Engineer: The target is an IS6 family transposase from Enterobacterales: MNPFKGRHFQRDIILWAVRWYCKYGISYRELQEMLAERGVNVDHSTIYRWVQRYAPEMEKRLRWVLA

The starting antibody Fv, with heavy (HC) and light (LC) chains each numbered sequentially, is: VH: QVQLVQSGAEVKKPGASVKVSCKGSGYIISDYAIHWVRQAPGQRLEWIGEIFALIDVVRYNQKFKGRVTLTVDISASTAYMELSSLRSEDTAVYYCARFDLFTGNFDIWGQGTLVTVSS VL: DVVMTQSPLSLPVTPGEPASISCRSSQSVQDPFGNNFLNWYLQKPGQSPQLLIYGASNRFSGVPDRFSGSGSGTDFTLKISRVEAEDVGVYYCMQDDTSTITFGQGTKVEIK

Computed backbone of the complex, before any changes:
Amino acid sequence: MNPFKGRHFQRDIILWAVRWYCKYGISYRELQEMLAERGVNVDHSTIYRWVQRYAPEMEKRLRWVLA
Amino acid sequence: QVQLVQSGAEVKKPGASVKVSCKGSGYIISDYAIHWVRQAPGQRLEWIGEIFALIDVVRYNQKFKGRVTLTVDISASTAYMELSSLRSEDTAVYYCARFDLFTGNFDIWGQGTLVTVSS
Amino acid sequence: DVVMTQSPLSLPVTPGEPASISCRSSQSVQDPFGNNFLNWYLQKPGQSPQLLIYGASNRFSGVPDRFSGSGSGTDFTLKISRVEAEDVGVYYCMQDDTSTITFGQGTKVEIK
């Protein structure tokens, strides 16, 4: 699956990564690999920081925001 | 070209409110977090908070919580910072800045807006 | 909050000579993977800040290679190998611990 086909923005990539982390417990290294397969090259440290920054608030909202 | 253009200088009295605008062009403003940073005369840069539109996340420096409100009008490509109950120590240049969440830095800054609070 | 402390606060330099600026944090800025989220900005006279270095040592696009960053944990250094007239301004280090962003006091670099 490549959810980033077409015009992609940091918002969509970060939302996707945080969502996968929160829902499936995918490791930061696995998320890095999955993103790299889809043309997004970030290290797992960057993904860690996205999660730390946004996951607390996004977990509260995931059900009603991510239809 | 990507740029952030802020509204003009403001002079306010203590107790008033100010709302500074930050218009983004050359990119879609909701695609990035927008942060606000201020610099009082002769002082260091001070982080105010961030807004990441559409995921509806707003984070504030605790120093300003309760006095600052960050919003984004996506259709106008404009971010706003409103600071209430102004004091003389709020006299500063206020900057908006785009945050690159891939590299963890402020890559684009607005030109700054001088807010002067005087009695 | 993480307190960032720069030294010196004022740095008069002769054009063509090296300059070095220290930044110390009250807590480690290193993440669990060993990466340091420490940035350096330059604010030229009358301008907004501009990014020089991110991740302690990575030059931002378009930044001349005379600028280099180093350090880890709590101690960081920005070096300018040969100062040019256009390098005058105030240099700030910045940390981002995913909770709060804090800046150093600034180091004013000026030509003597």

Analyst: Every structure and effect on binding here is a computed prediction, not a measurement.

Engineer: What does HC Y32T/L101F with LC D96N do?

Analyst: The starting design has no reliable pose, so the old contacts are unknown. Predicted affinity falls. The variant cannot be placed reliably either, leaving no structural explanation.

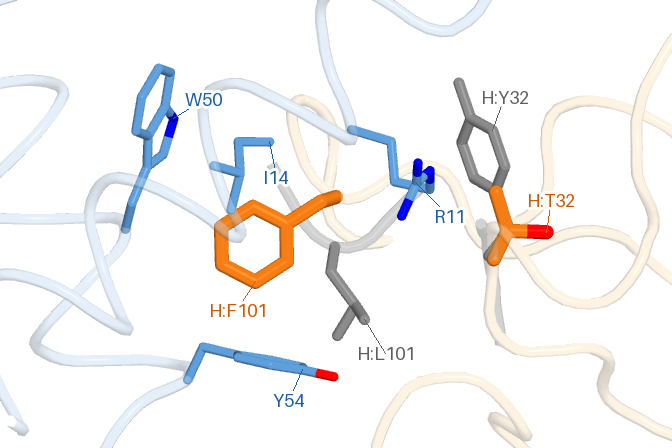
HC L101F/Y32T near target R11, I14, W50 and Y54, with the old binder laid onto the new pose, old side chains gray, new ones orange and target residues blue. The close-ups each come from a single predicted structure, whose polar contacts are dashed; the discussion ignores those that don't recur across predictions.

Engineer: And LC F33Y, in CDR-L1?

Analyst: What the phenylalanine touches is also uncertain. The modelled interaction gets weaker, again without a trustworthy pose, so the start remains the running best.

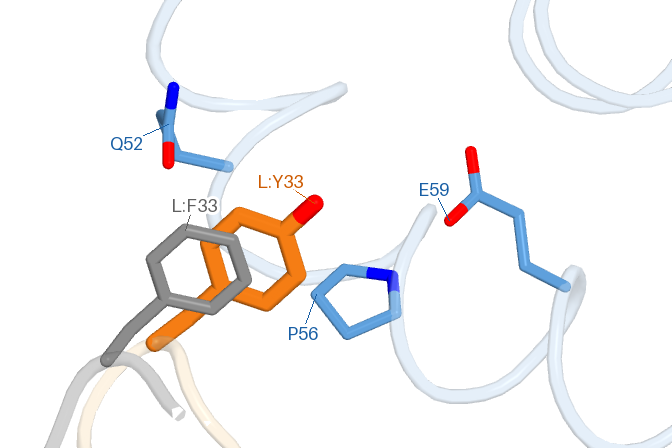
LC F33Y near target Q52, P56 and E59, with the old binder laid onto the new pose.

Engineer: What about HC G104F, in CDR-H3?

Analyst: The glycine has no side chain and no contacts that can be assigned. Predicted affinity rises, and this becomes the running best. A confident pose appears, with the phenylalanine against target T46, R49, W50 and R53. The ring probably anchors the loop by covering the tryptophan and the hydrocarbon stems of the arginines.

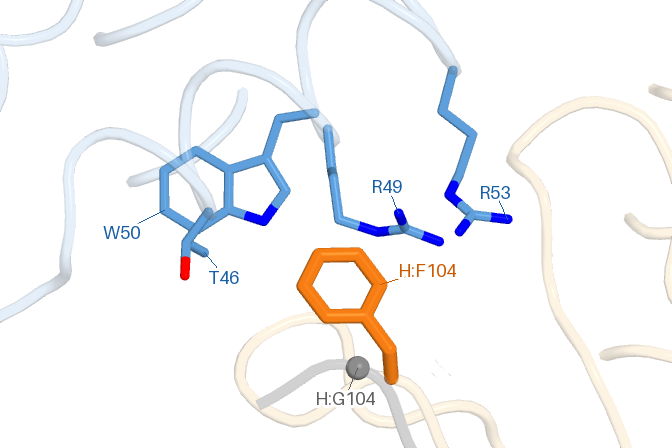
HC G104F with target T46, R49, W50 and R53.

Engineer: How does HC D31W/Y32N/F52I compare with that?

Analyst: In CDR-H1, D31 grazes target Q10 and R11, and Y32 rests on target Q10. F52, in CDR-H2, lies against target R11 and Y54. The predicted effect is strongly negative, and the pose becomes unreliable. Losing two aromatic contacts may be responsible, but the mutations cannot be separated.

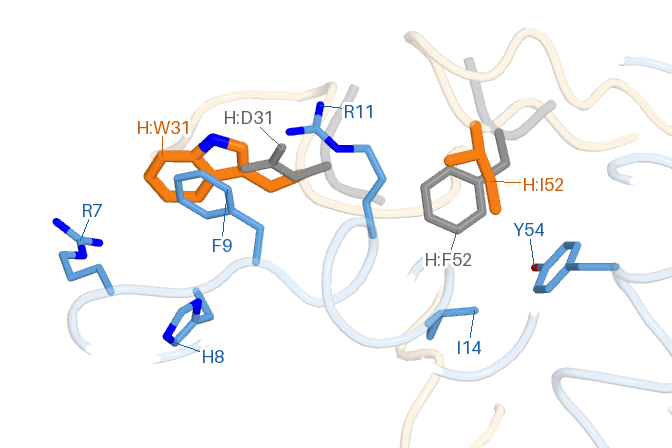
HC D31W/F52I with target R7, H8, F9, R11, I14 and Y54.

Engineer: What happens with HC E50P?

Analyst: This CDR-H2 glutamate touches target Y54 and hydrogen-bonds to it. Predicted affinity falls sharply, and no dependable pose remains. Proline cannot supply that bond and restricts the backbone, either of which could account for the loss.

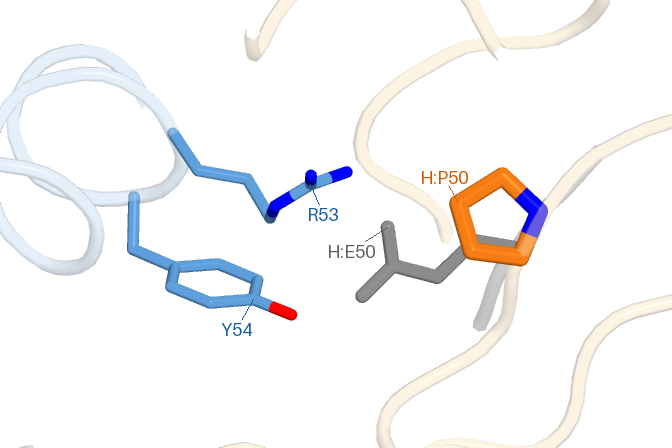
HC E50P with target R53 and Y54.

Engineer: And HC L54G, in the same loop?

Analyst: The leucine leans on target R11. The modelled interaction gets much stronger, so the mutation joins HC G104F in the running best. Glycine only brushes target R11 and L15, but HC S30 gains a hydrogen bond to target R11, HC L101 meets target W50, and LC T98 reaches target R53. Less bulk or a freer backbone may let the whole Fv settle more closely.

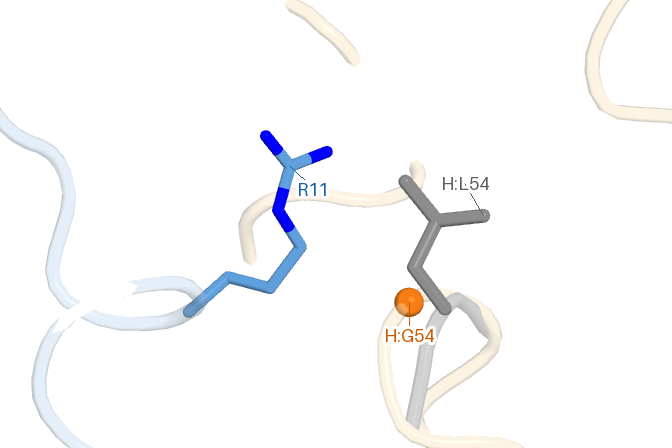
HC L54G with target R11.

Engineer: What comes of HC S30A/F104D with LC F37L?

Analyst: HC S30 has that bond to target R11, HC F104 covers target T46, R49 and W50, and LC F37 touches target R49. Predicted affinity drops steeply. Alanine loses the bond, while leucine keeps its contact. Aspartate forms salt bridges with target R49 and R53 but leaves T46 and W50. HC D31 also loses its salt bridge to target R11 as CDR-H1 picks up target R7 and H8. The new charge pairs seem unable to offset the combined losses.

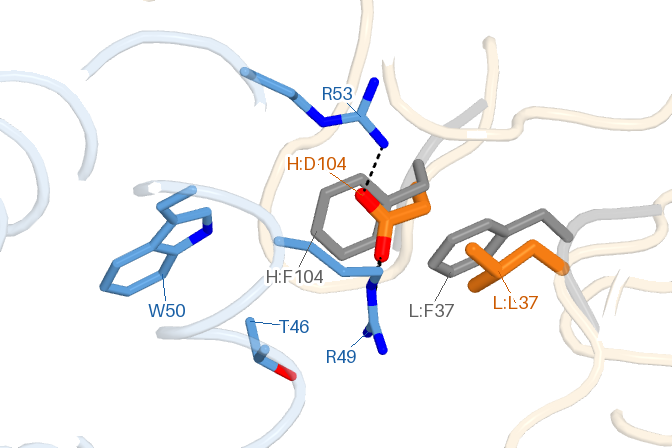
HC F104D and LC F37L with target T46, R49, W50 and R53.

Engineer: How about HC D31W/F99V/L101Y?

Analyst: HC D31 touches target F9 and pairs with R11. In CDR-H3, F99 meets target R53, while L101 sits among target I14, W50, R53 and Y54, its backbone hydrogen-bonded to target Q10 and W50. The modelled interaction is far weaker, with no credible pose. Larger rings may crowd these sites, though no single mutation can be blamed.

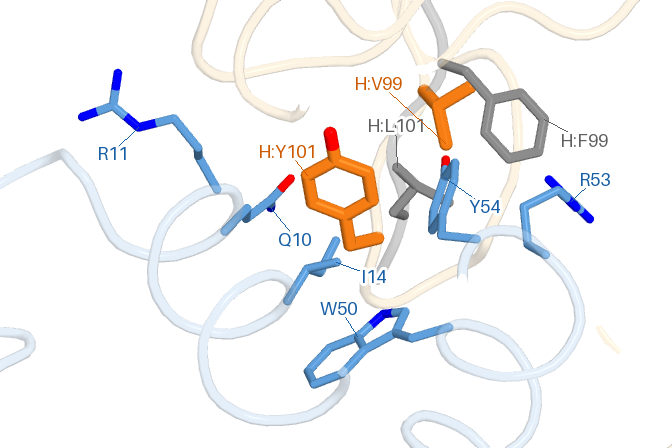
HC L101Y/F99V with target Q10, R11, I14, W50, R53 and Y54.

Engineer: What does LC F33Y do on the current running best?

Analyst: Here the phenylalanine lies against target H44, S45 and Y48. Predicted affinity is essentially unchanged, and the mutation is not kept. Tyrosine touches the same three residues, suggesting that its hydroxyl adds little.

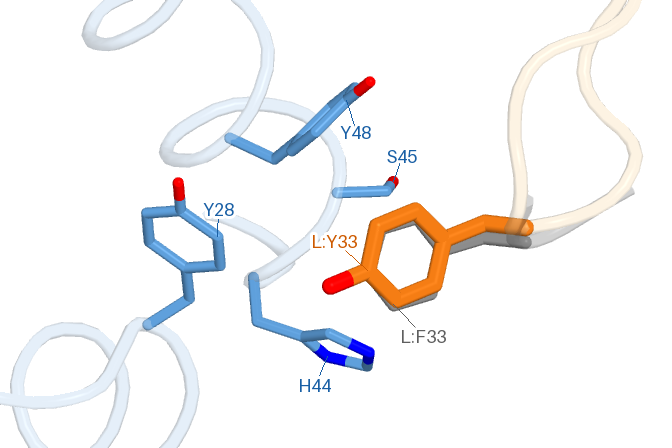
LC F33Y with target Y28, H44, S45 and Y48.

Engineer: And nearby LC N35F?

Analyst: The asparagine hydrogen-bonds to target S45. The predicted effect is negative. Phenylalanine only skims that serine, and HC F99 loses contact with target R53. A small hydroxyl probably suits an amide partner better than a bulky nonpolar ring.

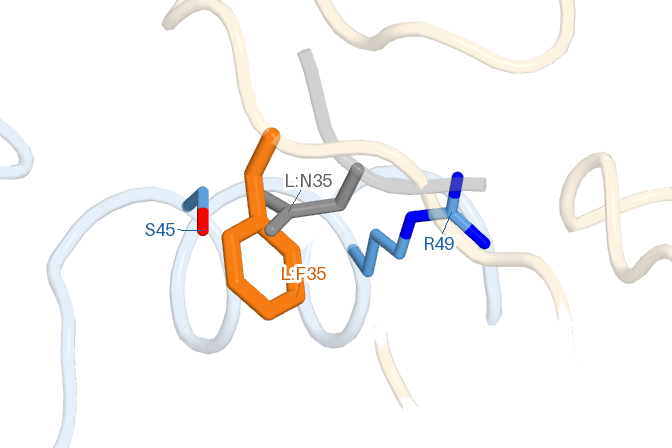
LC N35F with target S45 and R49.

Engineer: What does HC F104Q give?

Analyst: The ring it replaces rests on target T46, R49 and W50. The modelled interaction weakens. Glutamine hydrogen-bonds to target R49 and R53 but gives up T46 and W50, while HC S30 and D31 lose their polar links to target R11. Hydrogen bonds here appear to be worth less than the ring's packing.

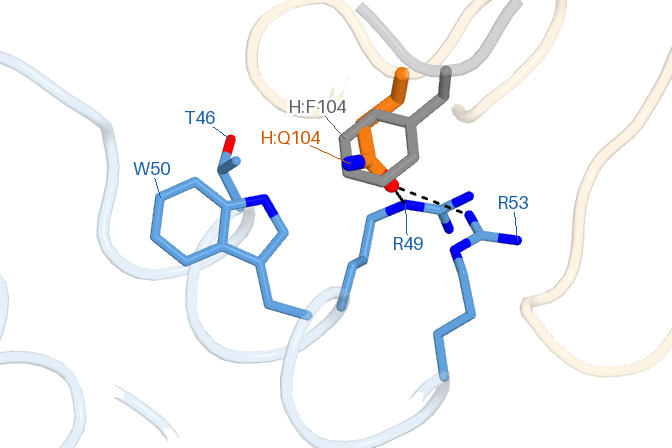
HC F104Q with target T46, R49, W50 and R53.

Engineer: And HC F104L?

Analyst: Starting from the same three ring contacts, predicted affinity falls. Leucine keeps target T46 and R49 but misses W50, and the same links to target R11 disappear. Hydrophobicity alone seems insufficient, and a broad ring that reaches the tryptophan is probably what matters.

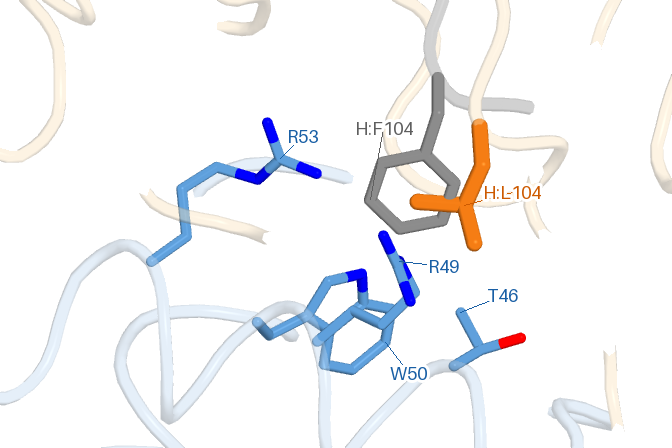
HC F104L with target T46, R49, W50 and R53.

Engineer: How does LC T98W fare, in CDR-L3?

Analyst: The threonine fits against target R49, Q52 and R53. The mutation has a negative predicted effect. Tryptophan touches target Y48, R49 and Q52, leaving R53. Some heavy-chain contacts appear, but HC S30 and D31 lose their bonds to target R11, and HC F99 leaves target R53. The larger side chain may shift the whole binder.

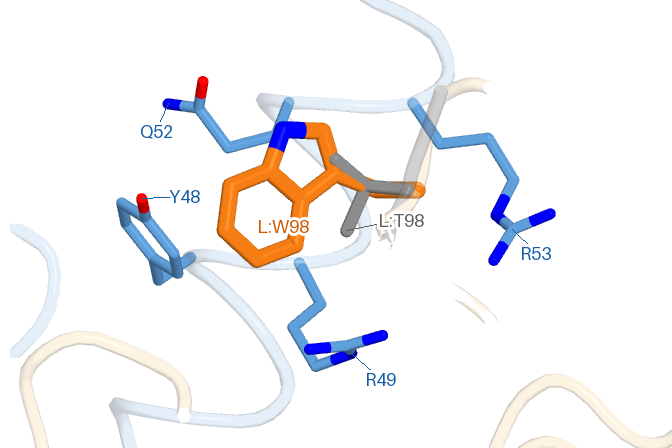
LC T98W with target Y48, R49, Q52 and R53.

Engineer: What about HC D56Y?

Analyst: This CDR-H2 aspartate hydrogen-bonds through its backbone to target R61. The result is a weaker modelled interaction. Tyrosine lies against that arginine without the bond, and HC F99 loses target R53. A small acid plausibly suits the positive neighbour and the loop's geometry better.

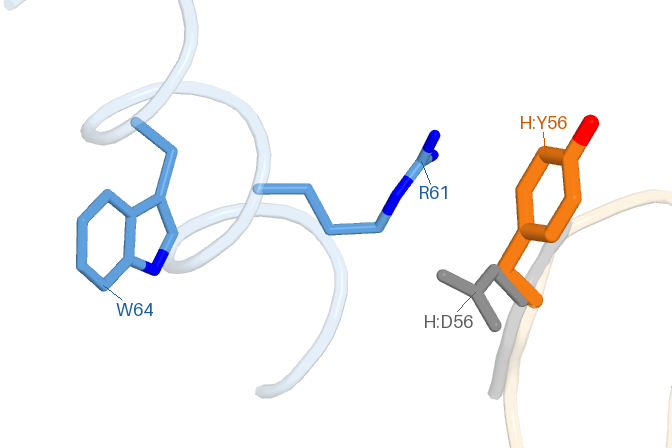
HC D56Y with target R61 and W64.

Engineer: And HC Y32N with LC P32I/F33R?

Analyst: HC Y32 contacts target Q10, LC P32 contacts target Y48, and LC F33 spans target H44, S45 and Y48. Predicted affinity falls a long way, and the pose becomes uncertain. Possible causes include removing two aromatic rings, loosening CDR-L1 and adding positive charge near an arginine-rich surface.

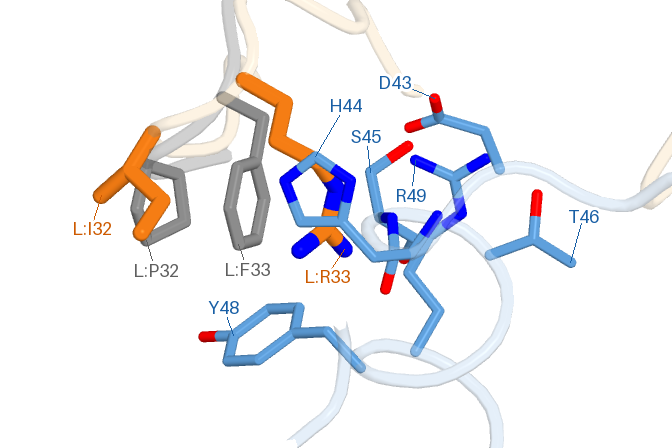
LC F33R/P32I near target H44, S45, Y48 and R49, with the variant laid onto the earlier design's pose.

Engineer: What happens with LC F33W?

Analyst: The original ring again touches target H44, S45 and Y48. The modelled interaction holds about level, and the running best stays. Tryptophan keeps those contacts and adds a hydrogen bond to target H44, without evident benefit. In this pose the site seems to accept different aromatics.

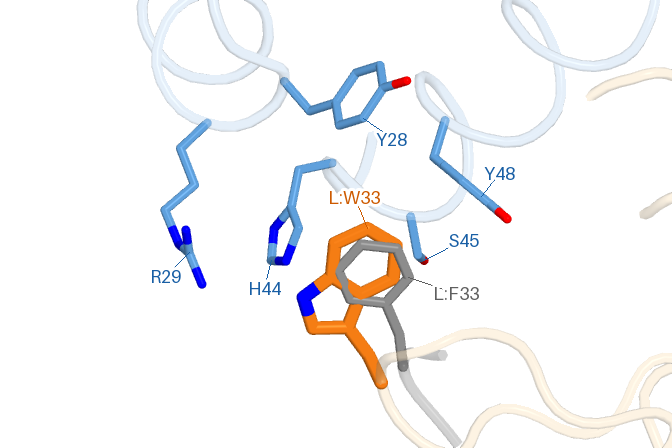
LC F33W with target Y28, R29, H44, S45 and Y48.

Engineer: How about HC L101N with LC F33Y/S99E?

Analyst: HC L101 touches target I14, W50, R53 and Y54, with backbone bonds to Q10 and W50. LC F33 covers target H44, S45 and Y48, and LC S99 has no lasting contact. Predicted affinity rises, and all three mutations enter the running best.

Asparagine keeps the leucine's contacts except target R53 and adds a hydrogen bond to target Y54. The two light-chain positions show no change in contacts, while HC F52 gains target I14 and HC R59 gains target R53. The new bond is a plausible cause, since LC F33Y alone is neutral on this background. However, the glutamate could attract the basic surface from a distance, and no variant separates the two.

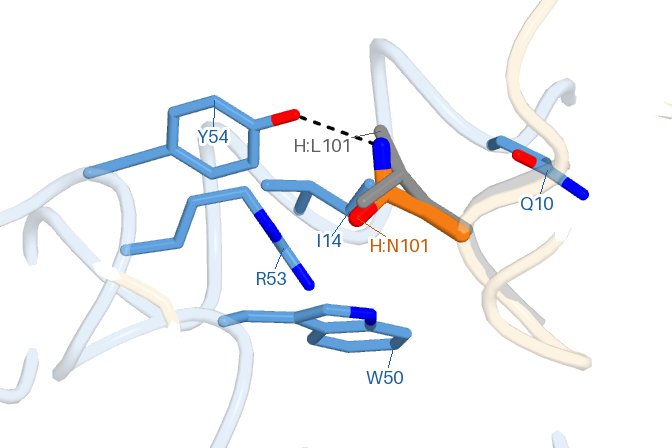
HC L101N with target Q10, I14, W50, R53 and Y54.

Engineer: And HC S30D with LC F37L/D97L?

Analyst: HC S30 hydrogen-bonds to target R11, LC F37 rests on target R49, and LC D97 just reaches that same arginine. The predicted effect is roughly neutral, so these are not kept. HC D30 forms a salt bridge with target R11 and a hydrogen bond with H8. LC L37 retains its contact, while LC L97 has no steady one. HC D31 loses its bridge to target R11, and LC D96 its backbone bond to target R49, so gains and losses may cancel.

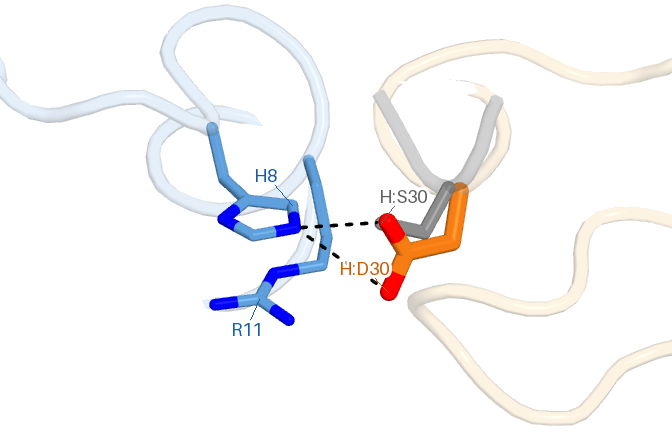
HC S30D with target H8 and R11.

Engineer: Which design ranks highest overall?

Analyst: The one carrying HC L54G/L101N/G104F and LC F33Y/S99E, with a confident interface and far higher predicted affinity than the start: VH: QVQLVQSGAEVKKPGASVKVSCKGSGYIISDYAIHWVRQAPGQRLEWIGEIFAGIDVVRYNQKFKGRVTLTVDISASTAYMELSSLRSEDTAVYYCARFDNFTFNFDIWGQGTLVTVSS VL: DVVMTQSPLSLPVTPGEPASISCRSSQSVQDPYGNNFLNWYLQKPGQSPQLLIYGASNRFSGVPDRFSGSGSGTDFTLKISRVEAEDVGVYYCMQDDTETITFGQGTKVEIK

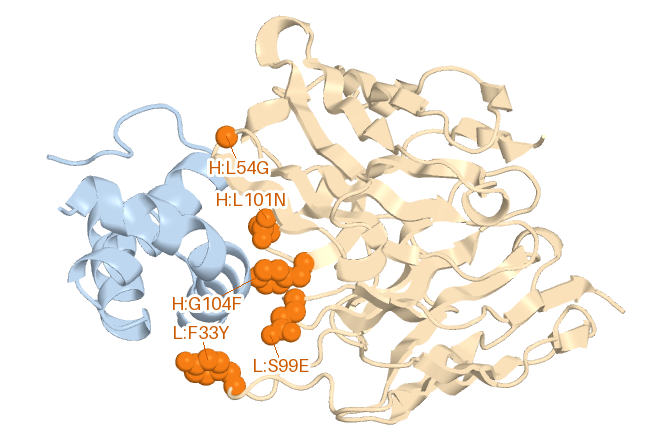
The whole final complex, with the target pale blue, the binder pale orange and side chains that differ from the start as orange spheres.

Engineer: What does this target want from a binder?

Analyst: The predictions favor phenylalanine at HC 104, against target T46, R49 and W50, and glycine over leucine at HC 54, beside target R11. Single mutations also support polar partners: HC E50 for target Y54, HC D56 for target R61, and LC N35 for target S45.

Less directly, they favor asparagine at HC 101, bonding to target Y54, and an aromatic ring at LC 33. In the final model, HC S30 and D31 hold target R11, and LC D96 pairs with target R49 and R53, though none of these is varied alone.

They argue against proline at HC 50, large rings at HC 56, LC 35 or LC 98, and removing several aromatic contacts together. Although this surface is rich in arginine, they favor keeping the ring on target W50 over trading it for more bonds to those arginines.